# Notebook: a nanobody against yeast acyl-CoA-binding protein 2

Target, acyl-CoA-binding protein 2 from Saccharomyces (possibly one domain of it): MVSQLFEEKAKAVNELPTKPSTDELLELYGLYKQATVGDNDKEKPGIFNMKDRYKWEAWEDLKGKSQEDAEKEYIAYVDNLIAKYSS

Binder, the starting nanobody: EVQLVESGGGLVQPGGSLRLSCTTSTSLSRFGYMGWYRQAPGKQRELVASISRRRPPEYADSMKGRFTISRDNARNTVFLEMNNLTTEDTAVYYCNANRLTTDFTDYDYWGQGTQVTVSS

Predicted complex (target, then binder):
């Protein structure tokens, strides 16, 4: 179960004045799923479903990371994005 | 908004080659992946090749070794080099791109298609 701070950071990233890059968004996606669900339990989507596949891969890359560690890394990553894009 | 414009299609003889281009109205860095699909008359649209920022290109099995997808970030363009074409490659070829948002919603963008005809 994720903390109130995690939920506040998730909301804050959606309110950024500048849109993060796709690479930054995929990192956030993976960390978000790892923190909220844990290890990826979905089958890898086929090549004819590439939109789901690249998100699946971002989550799969974090397999083995604890939910607590993923939460801490998510919060830190969001803090870095806020610092980068808050102008 | 985002536009994808294909070019380079046409009529070619069996064994020939074509290079398709897909130019986007925005930076390629906004997309999680881009790809080429094709649709022959009476058939379902099928993936030909895809390219992303994070992984090597992927190809449908029947295209492997004959087709090469590549990107030119400076020109906002993705290419499909098609070699050793056969009549079975006749189709409309579509460029596709996918964009991820901060709430993790996906938006798919499609071009209008470019016709490739392989015939004697």
């Amino acid at each position: 179960m994720v903390s109130q701070l995690f939920e506040e950071k998730a909301k804050a990233v959606n309110e950024l004045p500048t849109k993060p890059s796709t690479d930054e968004l995929l990192e956030l996606y993976g960390l978000y799923k790892q923190a909220t669900v844990g290890d990826n339990d979905k089958e890898k989507p086929g090549i004819f479903n590439m939109k789901d596949r690249y998100k699946w891969e971002a989550w799969e890359d974090l397999k083995g990371k604890s939910q607590e560690d993923a939460e801490k890394e998510y919060i830190a990553y969001v803090d870095n994005l806020i610092a980068k894009y808050s102008s | 908004e985002v536009q994808l414009v294909e070019s380079g299609g046409g009529l070619v003889q069996p064994g020939g080659s074509l290079r398709l281009s897909c130019t986007t109205s925005t930076s390629l860095s906004r997309f999680g992946y881009m790809g080429w699909y094709r649709q022959a008359p009476g058939k379902q649209r099928e993936l030909v090749a895809s390219i992303s920022r994070r992984r090597p290109p992927e190809y449908a099995d029947s295209m492997k070794g004959r087709f090469t997808i590549s990107r030119d970030n400076a020109r906002n363009t993705v290419f499909l080099e098609m070699n050793n074409l056969t009549t079975e490659d006749t189709a409309v070829y579509y460029c596709n791109a996918n964009r991820l948002t901060t709430d993790f919603t996906d938006y798919d963008y499609w071009g209008q298609g470019t016709q490739v005809t392989v015939s004697s």

## The site

Every structure here is modelled, and every effect comes from comparing a structure predictor's interface scores; nothing is measured. Residues are numbered sequentially along each chain shown, not by an antibody scheme.

The target's site runs from a loop (T18 to S21) into a helix carrying T22, D23, L25, L26, L28 and Y29, then across I47 and F48 to a second helix with M50, K51, R53, Y54, K55 and E57. It mixes greasy patches with lysines and a few acids.

In the starting binder, CDR1 sits by target T22 and Y54, CDR2 reaches target D23, R53 and E57, and CDR3 lies over target L25, L28, K51 and K55. This design is the incumbent at the outset, the one each new design must beat.

## CDR1 beside T22, with partners in CDR2 and CDR3

The first design carries R30S. In CDR1, R30 holds target T22 through its backbone, while its positive side chain sits near target K19, a like charge. Entry for R30S: relative to the incumbent, predicted binding persists roughly unchanged, and R30 stays. S30 keeps the backbone bond to T22. Removing the like charge brings no visible gain, so that clash is probably mild.

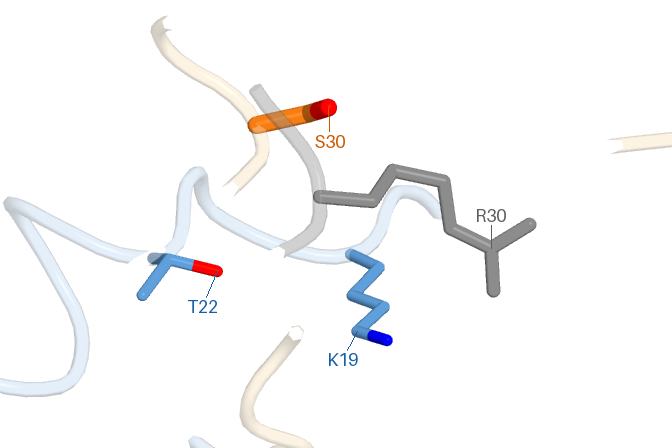
R30S beside target K19 and T22, with the old side chain in gray, the new one in orange and the target in blue. In every panel, a dashed line is a polar contact in that particular model; the text goes by what most predictions agree on, which may be fewer bonds.

R30N tests the same spot, again replacing an arginine near target K19 with a neutral side chain. Next to the incumbent, the R30N variant is predicted to bind about equally well, so it is not adopted. N30 also keeps the backbone bond to T22, which may be what matters here, since it doesn't depend on the side chain.

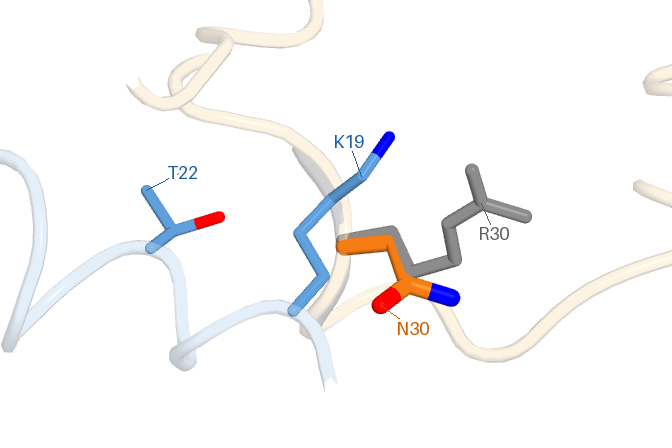
R30N, drawn with target K19 and T22.

The next design combines S29T+F31Y+R54Q+D106R. S29 bonds to target T22 through its backbone, and F31 only grazes T22. In CDR2, R54 lies on target L26 and pairs with target D61. In CDR3, D106 pairs with target K55, contacts K51 and bonds to Y54. Summary line: S29T+F31Y+R54Q+D106R and predicted binding to the target. Direction: downward. The incumbent stays. The model settles on no clear pose, so no new contacts can be read. Placing R106 near target K51 and K55 would set like charges together, a plausible cost, but the set doesn't isolate it.

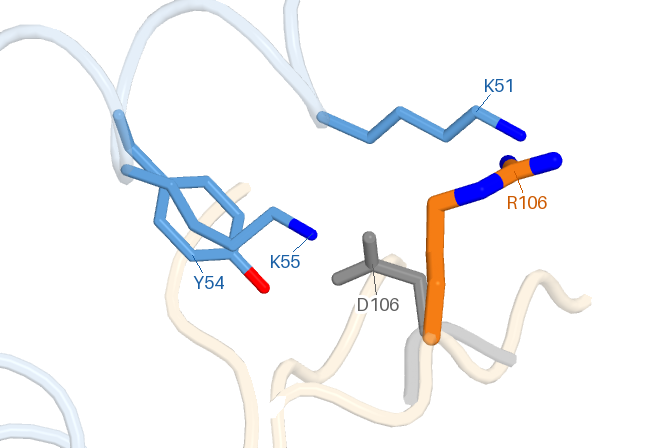
D106R laid onto the earlier design's pose, near target K51, Y54 and K55.

F31Y now appears alone, at the CDR1 residue that grazes target T22. With F31Y introduced, the predicted affinity of the binder for the target holds roughly steady, and F31 remains. Y31 grazes T22 just as F31 did. The added hydroxyl finds no partner, which fits the flat result.

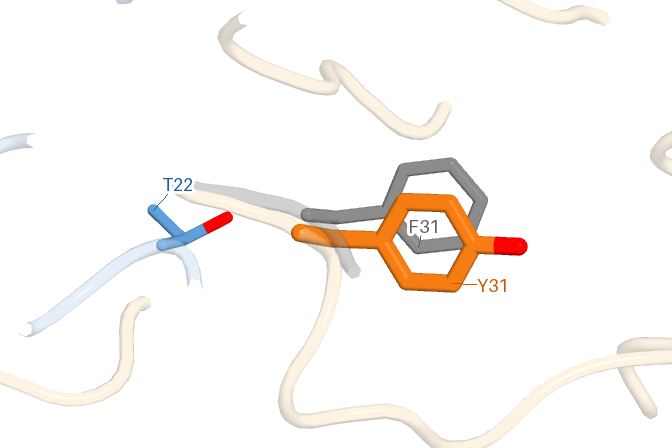
F31Y at the CDR1 edge, near target T22.

Another set follows: G32R+T102S+D106E. G32 in CDR1 lightly touches target T22 and Y54; T102 in CDR3 bonds to target N14 and rests on L25; D106 again pairs with target K55. Once G32R+T102S+D106E is in the sequence, affinity is expected to be lower, and none of the set is kept. The pose is unsettled, so the contacts explain nothing, and the loss can't be assigned to any one mutation.

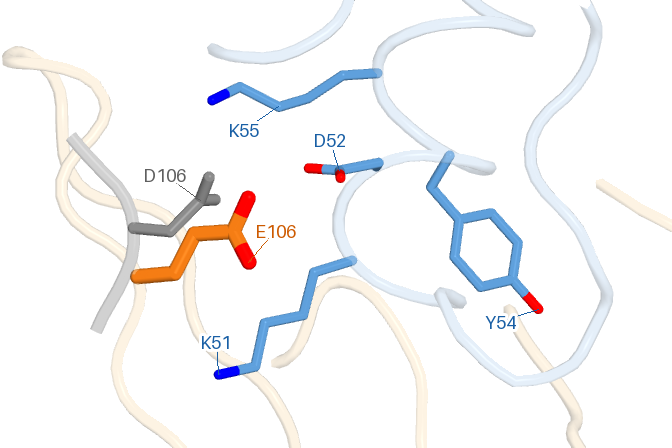
D106E, drawn with target K51, D52, Y54 and K55.

## CDR3 and CDR1 over K51 and Y54

N98T changes a CDR3 residue that rests on target K51 and Y54 and bonds to Y54. The way I see it, N98T is a non-event for predicted binding, and N98 stays. T98 still rests on K51 but loses Y54, while F104 gains a backbone bond to target K55. That exchange may balance out.

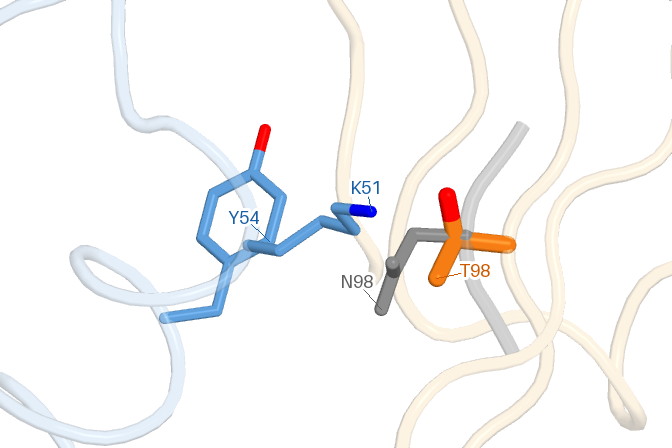
N98T in CDR3, near target K51 and Y54.

R30F+L100V+T102S comes next. R30 is the CDR1 arginine near target K19; L100 covers target L25, L26 and K55; T102 bonds to target N14 and touches L25. Entry for R30F+L100V+T102S: relative to the incumbent, predicted binding is about the same, so the set is dropped. F30 keeps the backbone bond to T22, V100 shifts from L25 to T22, and S102 keeps N14 but loses L25. V100 is still greasy and S102 still polar, though both are smaller, which may be why the set is tolerated; individual effects could still be cancelling.

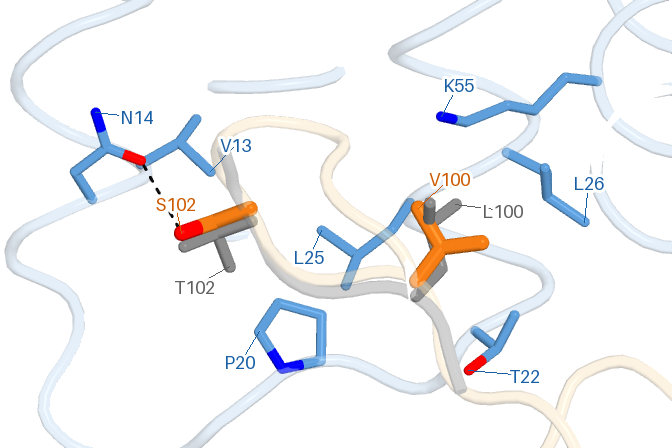
L100V and T102S, among target residues including N14, T22, L25, L26 and K55.

Y33K replaces a CDR1 tyrosine lying across target M50, K51 and Y54. Next to the incumbent, the Y33K variant is predicted to bind the target worse, and Y33 is retained. No settled pose emerges. The likely trouble is a positive lysine near target K51 in place of a broad aromatic ring.

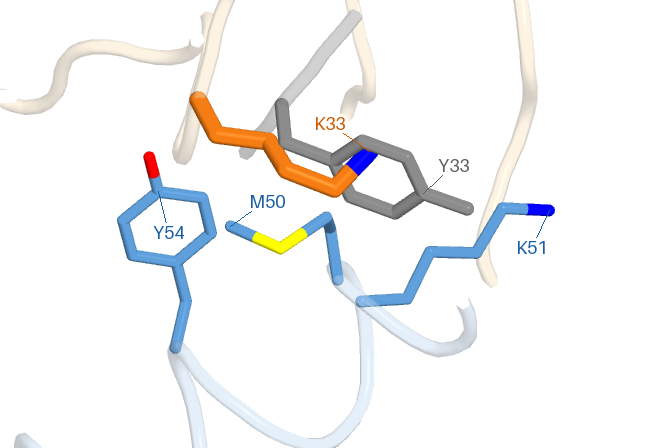
Y33K, drawn with target M50, K51 and Y54.

F31I returns to the CDR1 residue grazing target T22. Summary line: F31I and predicted binding to the target. Direction: none, or close to it. The incumbent keeps F31. I31 now makes a backbone bond to T22, and R30's side chain bonds to the backbone of K19, but D106 loses its bond to target Y54. These changes may offset one another.

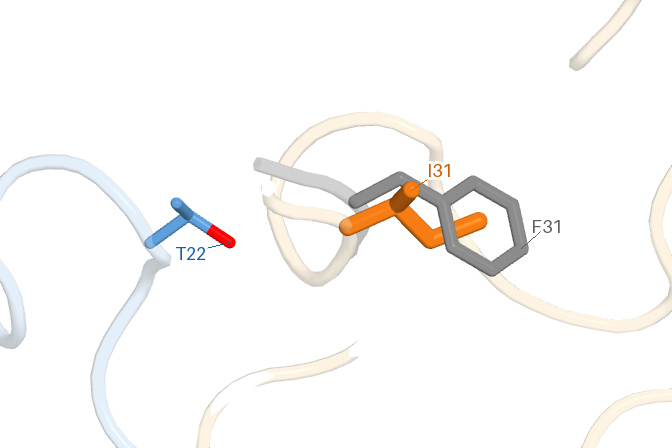
F31I beside target T22.

## CDR3 at K19

R99E reverses the charge of a CDR3 residue whose arginine sits near target K19. With R99E introduced, the predicted affinity of the binder for the target rises by a large margin. E99 is carried forward in a new incumbent. It forms a salt bridge with K19, and L100 adds a backbone bond to the same lysine. The single mutation points to a simple inference: like charges give way to opposite ones.

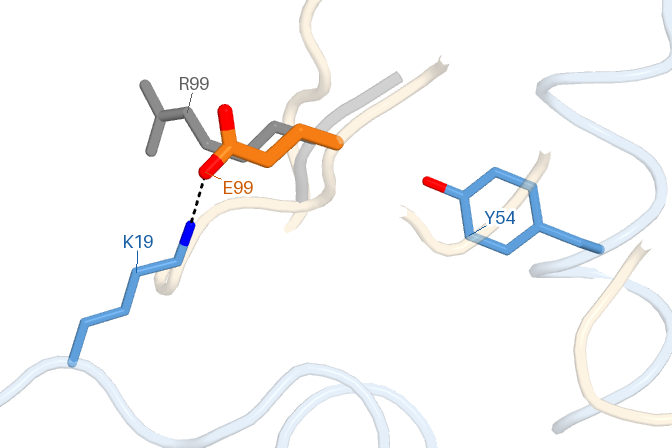
R99E, drawn with target K19 and Y54.

## All three loops, from K19 to E57

G32L+R55H+T102V+D106N builds on E99. G32 only grazes target T22 and Y54; R55 in CDR2 rests on target E57 and pairs with D61; T102 touches L25; D106 pairs with K55 but sits near D52, a like charge. Once G32L+R55H+T102V+D106N is in the sequence, affinity is expected to be higher, and all of these mutations are carried forward. L32 covers T22, L26 and Y54; H55 bonds to Y54 and E57; V102 stays on L25; N106 bonds to K55 and touches K51. Added greasy contact at 32 is a likely help, though this set alone can't prove it.

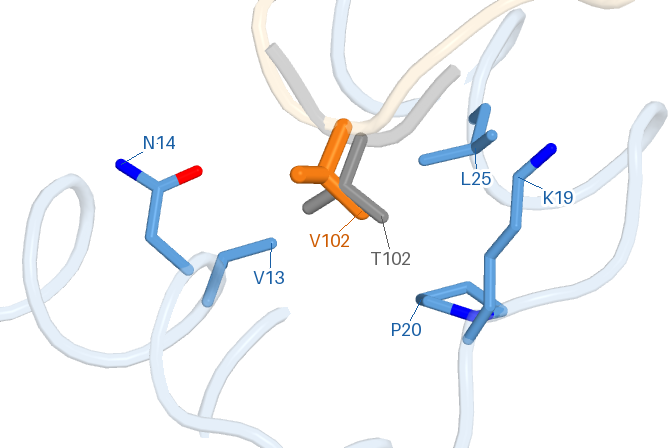
T102V in CDR3, near target residues including N14, K19, P20 and L25.

S29H alters a CDR1 residue that now only brushes target T22. The way I see it, S29H is a non-event for predicted binding, and S29 stays. H29 merely brushes T22 too, so the larger ring seems to find nothing to hold.

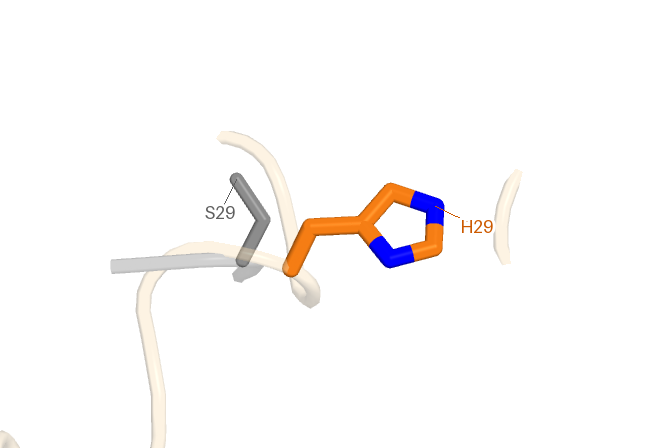
S29H in CDR1, with no target residue close enough to be drawn.

L32G reverses one recent mutation, removing the leucine from target T22, L26 and Y54. Entry for L32G: relative to the incumbent, predicted binding deteriorates sharply, and L32 stays. G32 only grazes T22 and Y54. New bonds from N98 and N106 to Y54 don't make up for it. Here position 32 is isolated, and lost greasy contact is the likely reason.

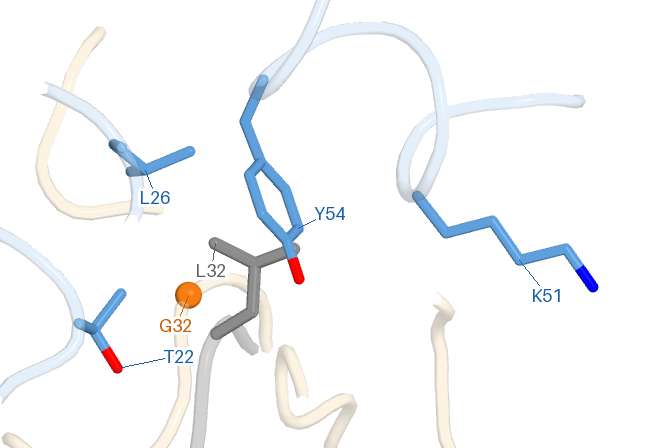
L32G, drawn with target T22, L26, K51 and Y54.

Y33K+R54P+D103G changes CDR1, CDR2 and CDR3 together. Y33 covers target M50, K51 and Y54; R54 pairs with target D23 and lies on L26 and Y54; D103 barely reaches target N14. Next to the incumbent, the Y33K+R54P+D103G variant is predicted to bind the target much worse, and it is set aside. K33 keeps only a light touch on M50, P54 can't pair with D23, and G103 changes little. Lost aromatic contact and lost charge pairing may both contribute.

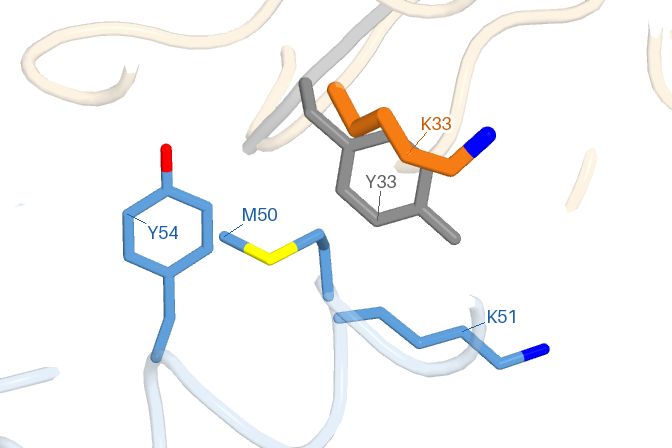
Y33K, drawn with target M50, K51 and Y54.

S52A+R53S+H55R+N106D draws mainly on CDR2. S52 bonds to target Y54, binder R53 pairs with target D23, H55 bonds to Y54 and E57, and CDR3's N106 bonds to K55. Summary line: S52A+R53S+H55R+N106D and predicted binding to the target. Direction: downward. The incumbent stands. A52 and S53 lose those polar links, while R55 pairs with E57 and D61 and D106 with K51. The new salt bridges evidently don't compensate in the model, but no single culprit is isolated.

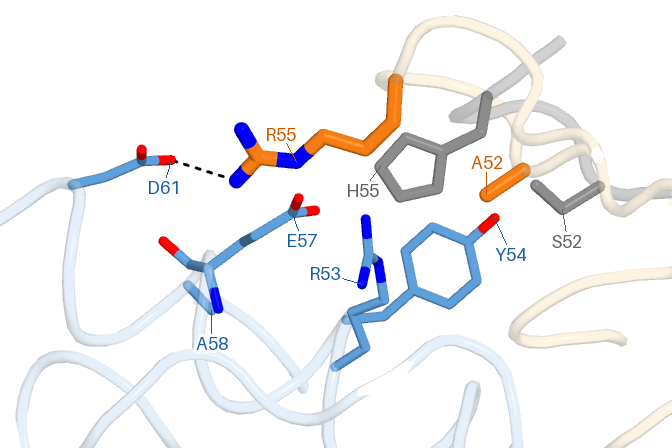
H55R and S52A, near target residues including R53, Y54, E57 and D61.

D103S swaps a CDR3 acid that barely reaches target N14. With D103S introduced, the predicted affinity of the binder for the target holds about steady, and D103 remains. S103 has the same faint contact, so its lost charge probably had no close partner.

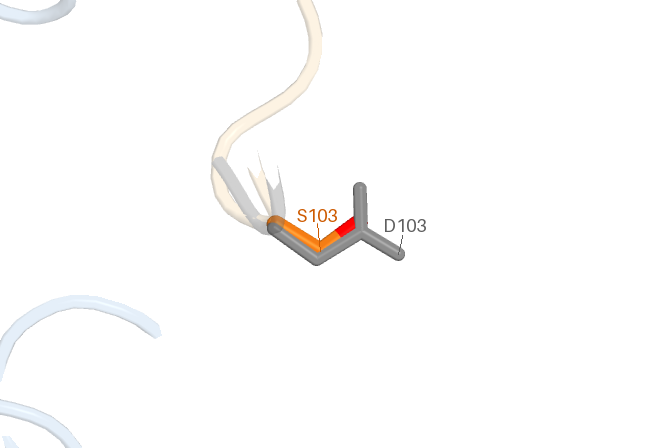
D103S in CDR3, with no target residue close enough to be drawn.

L32G+S52A+E58I+V102S spans all three loops. L32 covers target T22, L26 and Y54; S52 bonds to Y54; E58 in CDR2 rests on target I47 and pairs with target R53; V102 rests on L25. Once L32G+S52A+E58I+V102S is in the sequence, affinity is expected to be far lower, and nothing is adopted. G32 again only grazes its neighbors, A52 loses the Y54 bond, and S102 loses its firm hold on L25. I58 does gain M50 alongside I47. Since L32G alone is already very costly, it may account for much of the drop.

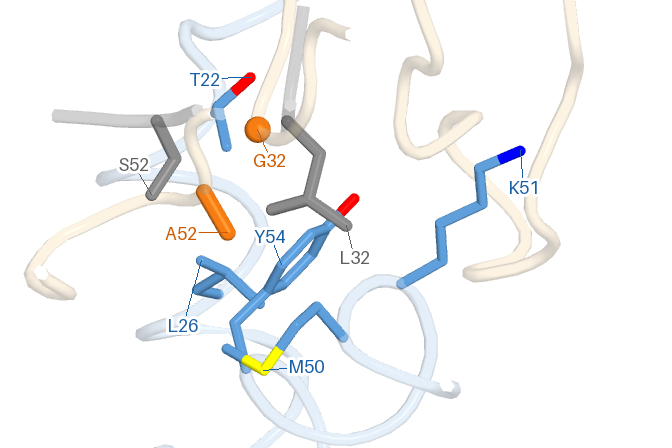
L32G and S52A, drawn with target T22, L26, M50, K51 and Y54.

F31I+E58L+Y107I touches each loop once. F31 grazes target T22, E58 rests on target I47 and pairs with target R53, and Y107 in CDR3 has no steady target contact. The way I see it, F31I+E58L+Y107I is a gain for predicted binding, and all of it is carried forward. I31 bonds to T22 through its backbone, L58 covers I47, F48 and M50, and I107 still has no steady contact. A greasy side chain suits that patch, so L58 is a likely contributor, but the set doesn't isolate it.

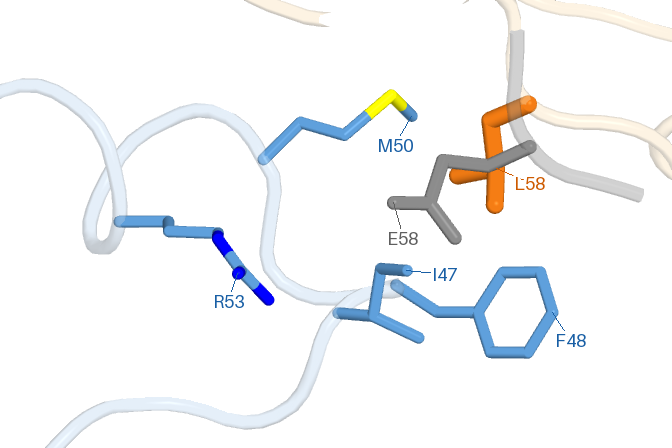
E58L in CDR2, near target I47, F48, M50 and R53.

## The finished interface

The last incumbent is the best design overall, predicted to bind far better than the start: EVQLVESGGGLVQPGGSLRLSCTTSTSLSRILYMGWYRQAPGKQRELVASISRRHPPLYADSMKGRFTISRDNARNTVFLEMNNLTTEDTAVYYCNANELTVDFTNIDYWGQGTQVTVSS

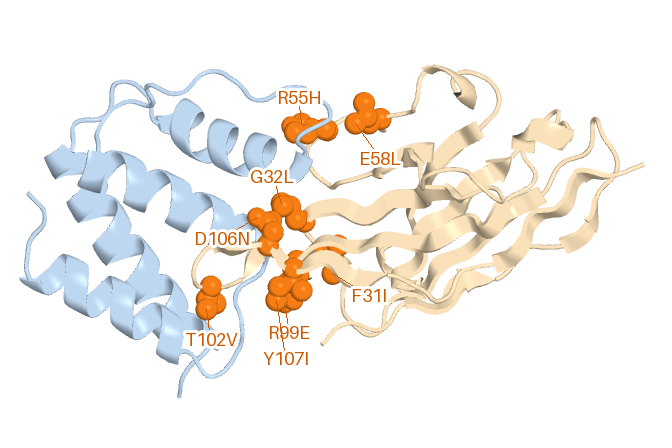
The whole complex, target in pale blue and binder in pale orange, with side chains that differ from the start as orange spheres.

## What this target wants from a binder

The predictions favor an acid at binder position 99, facing target K19; arginine there is far worse. They favor leucine at 32, where glycine is costly and arginine appears only in a losing set. Position 33 wants its tyrosine over target M50, K51 and Y54, and lysine should be avoided.

Other preferences are less certain because mutations came together. Leucine at 58 suits the greasy patch of target I47, F48 and M50, but isoleucine was seen only alongside the costly L32G. Histidine at 55 and asparagine at 106 arrived in a winning set, and changing both, with others, was unfavorable. Arginines at 53 and 54 pair with target D23, and their replacements appear only in losing sets. Valine at 102 is in the best design, yet its own share is unknown.

Positions 29, 30, 31, 98 and 103 tolerate single changes with little predicted effect. The model favors spending effort instead on opposite charge at K19 and snug greasy or aromatic contact along the helices.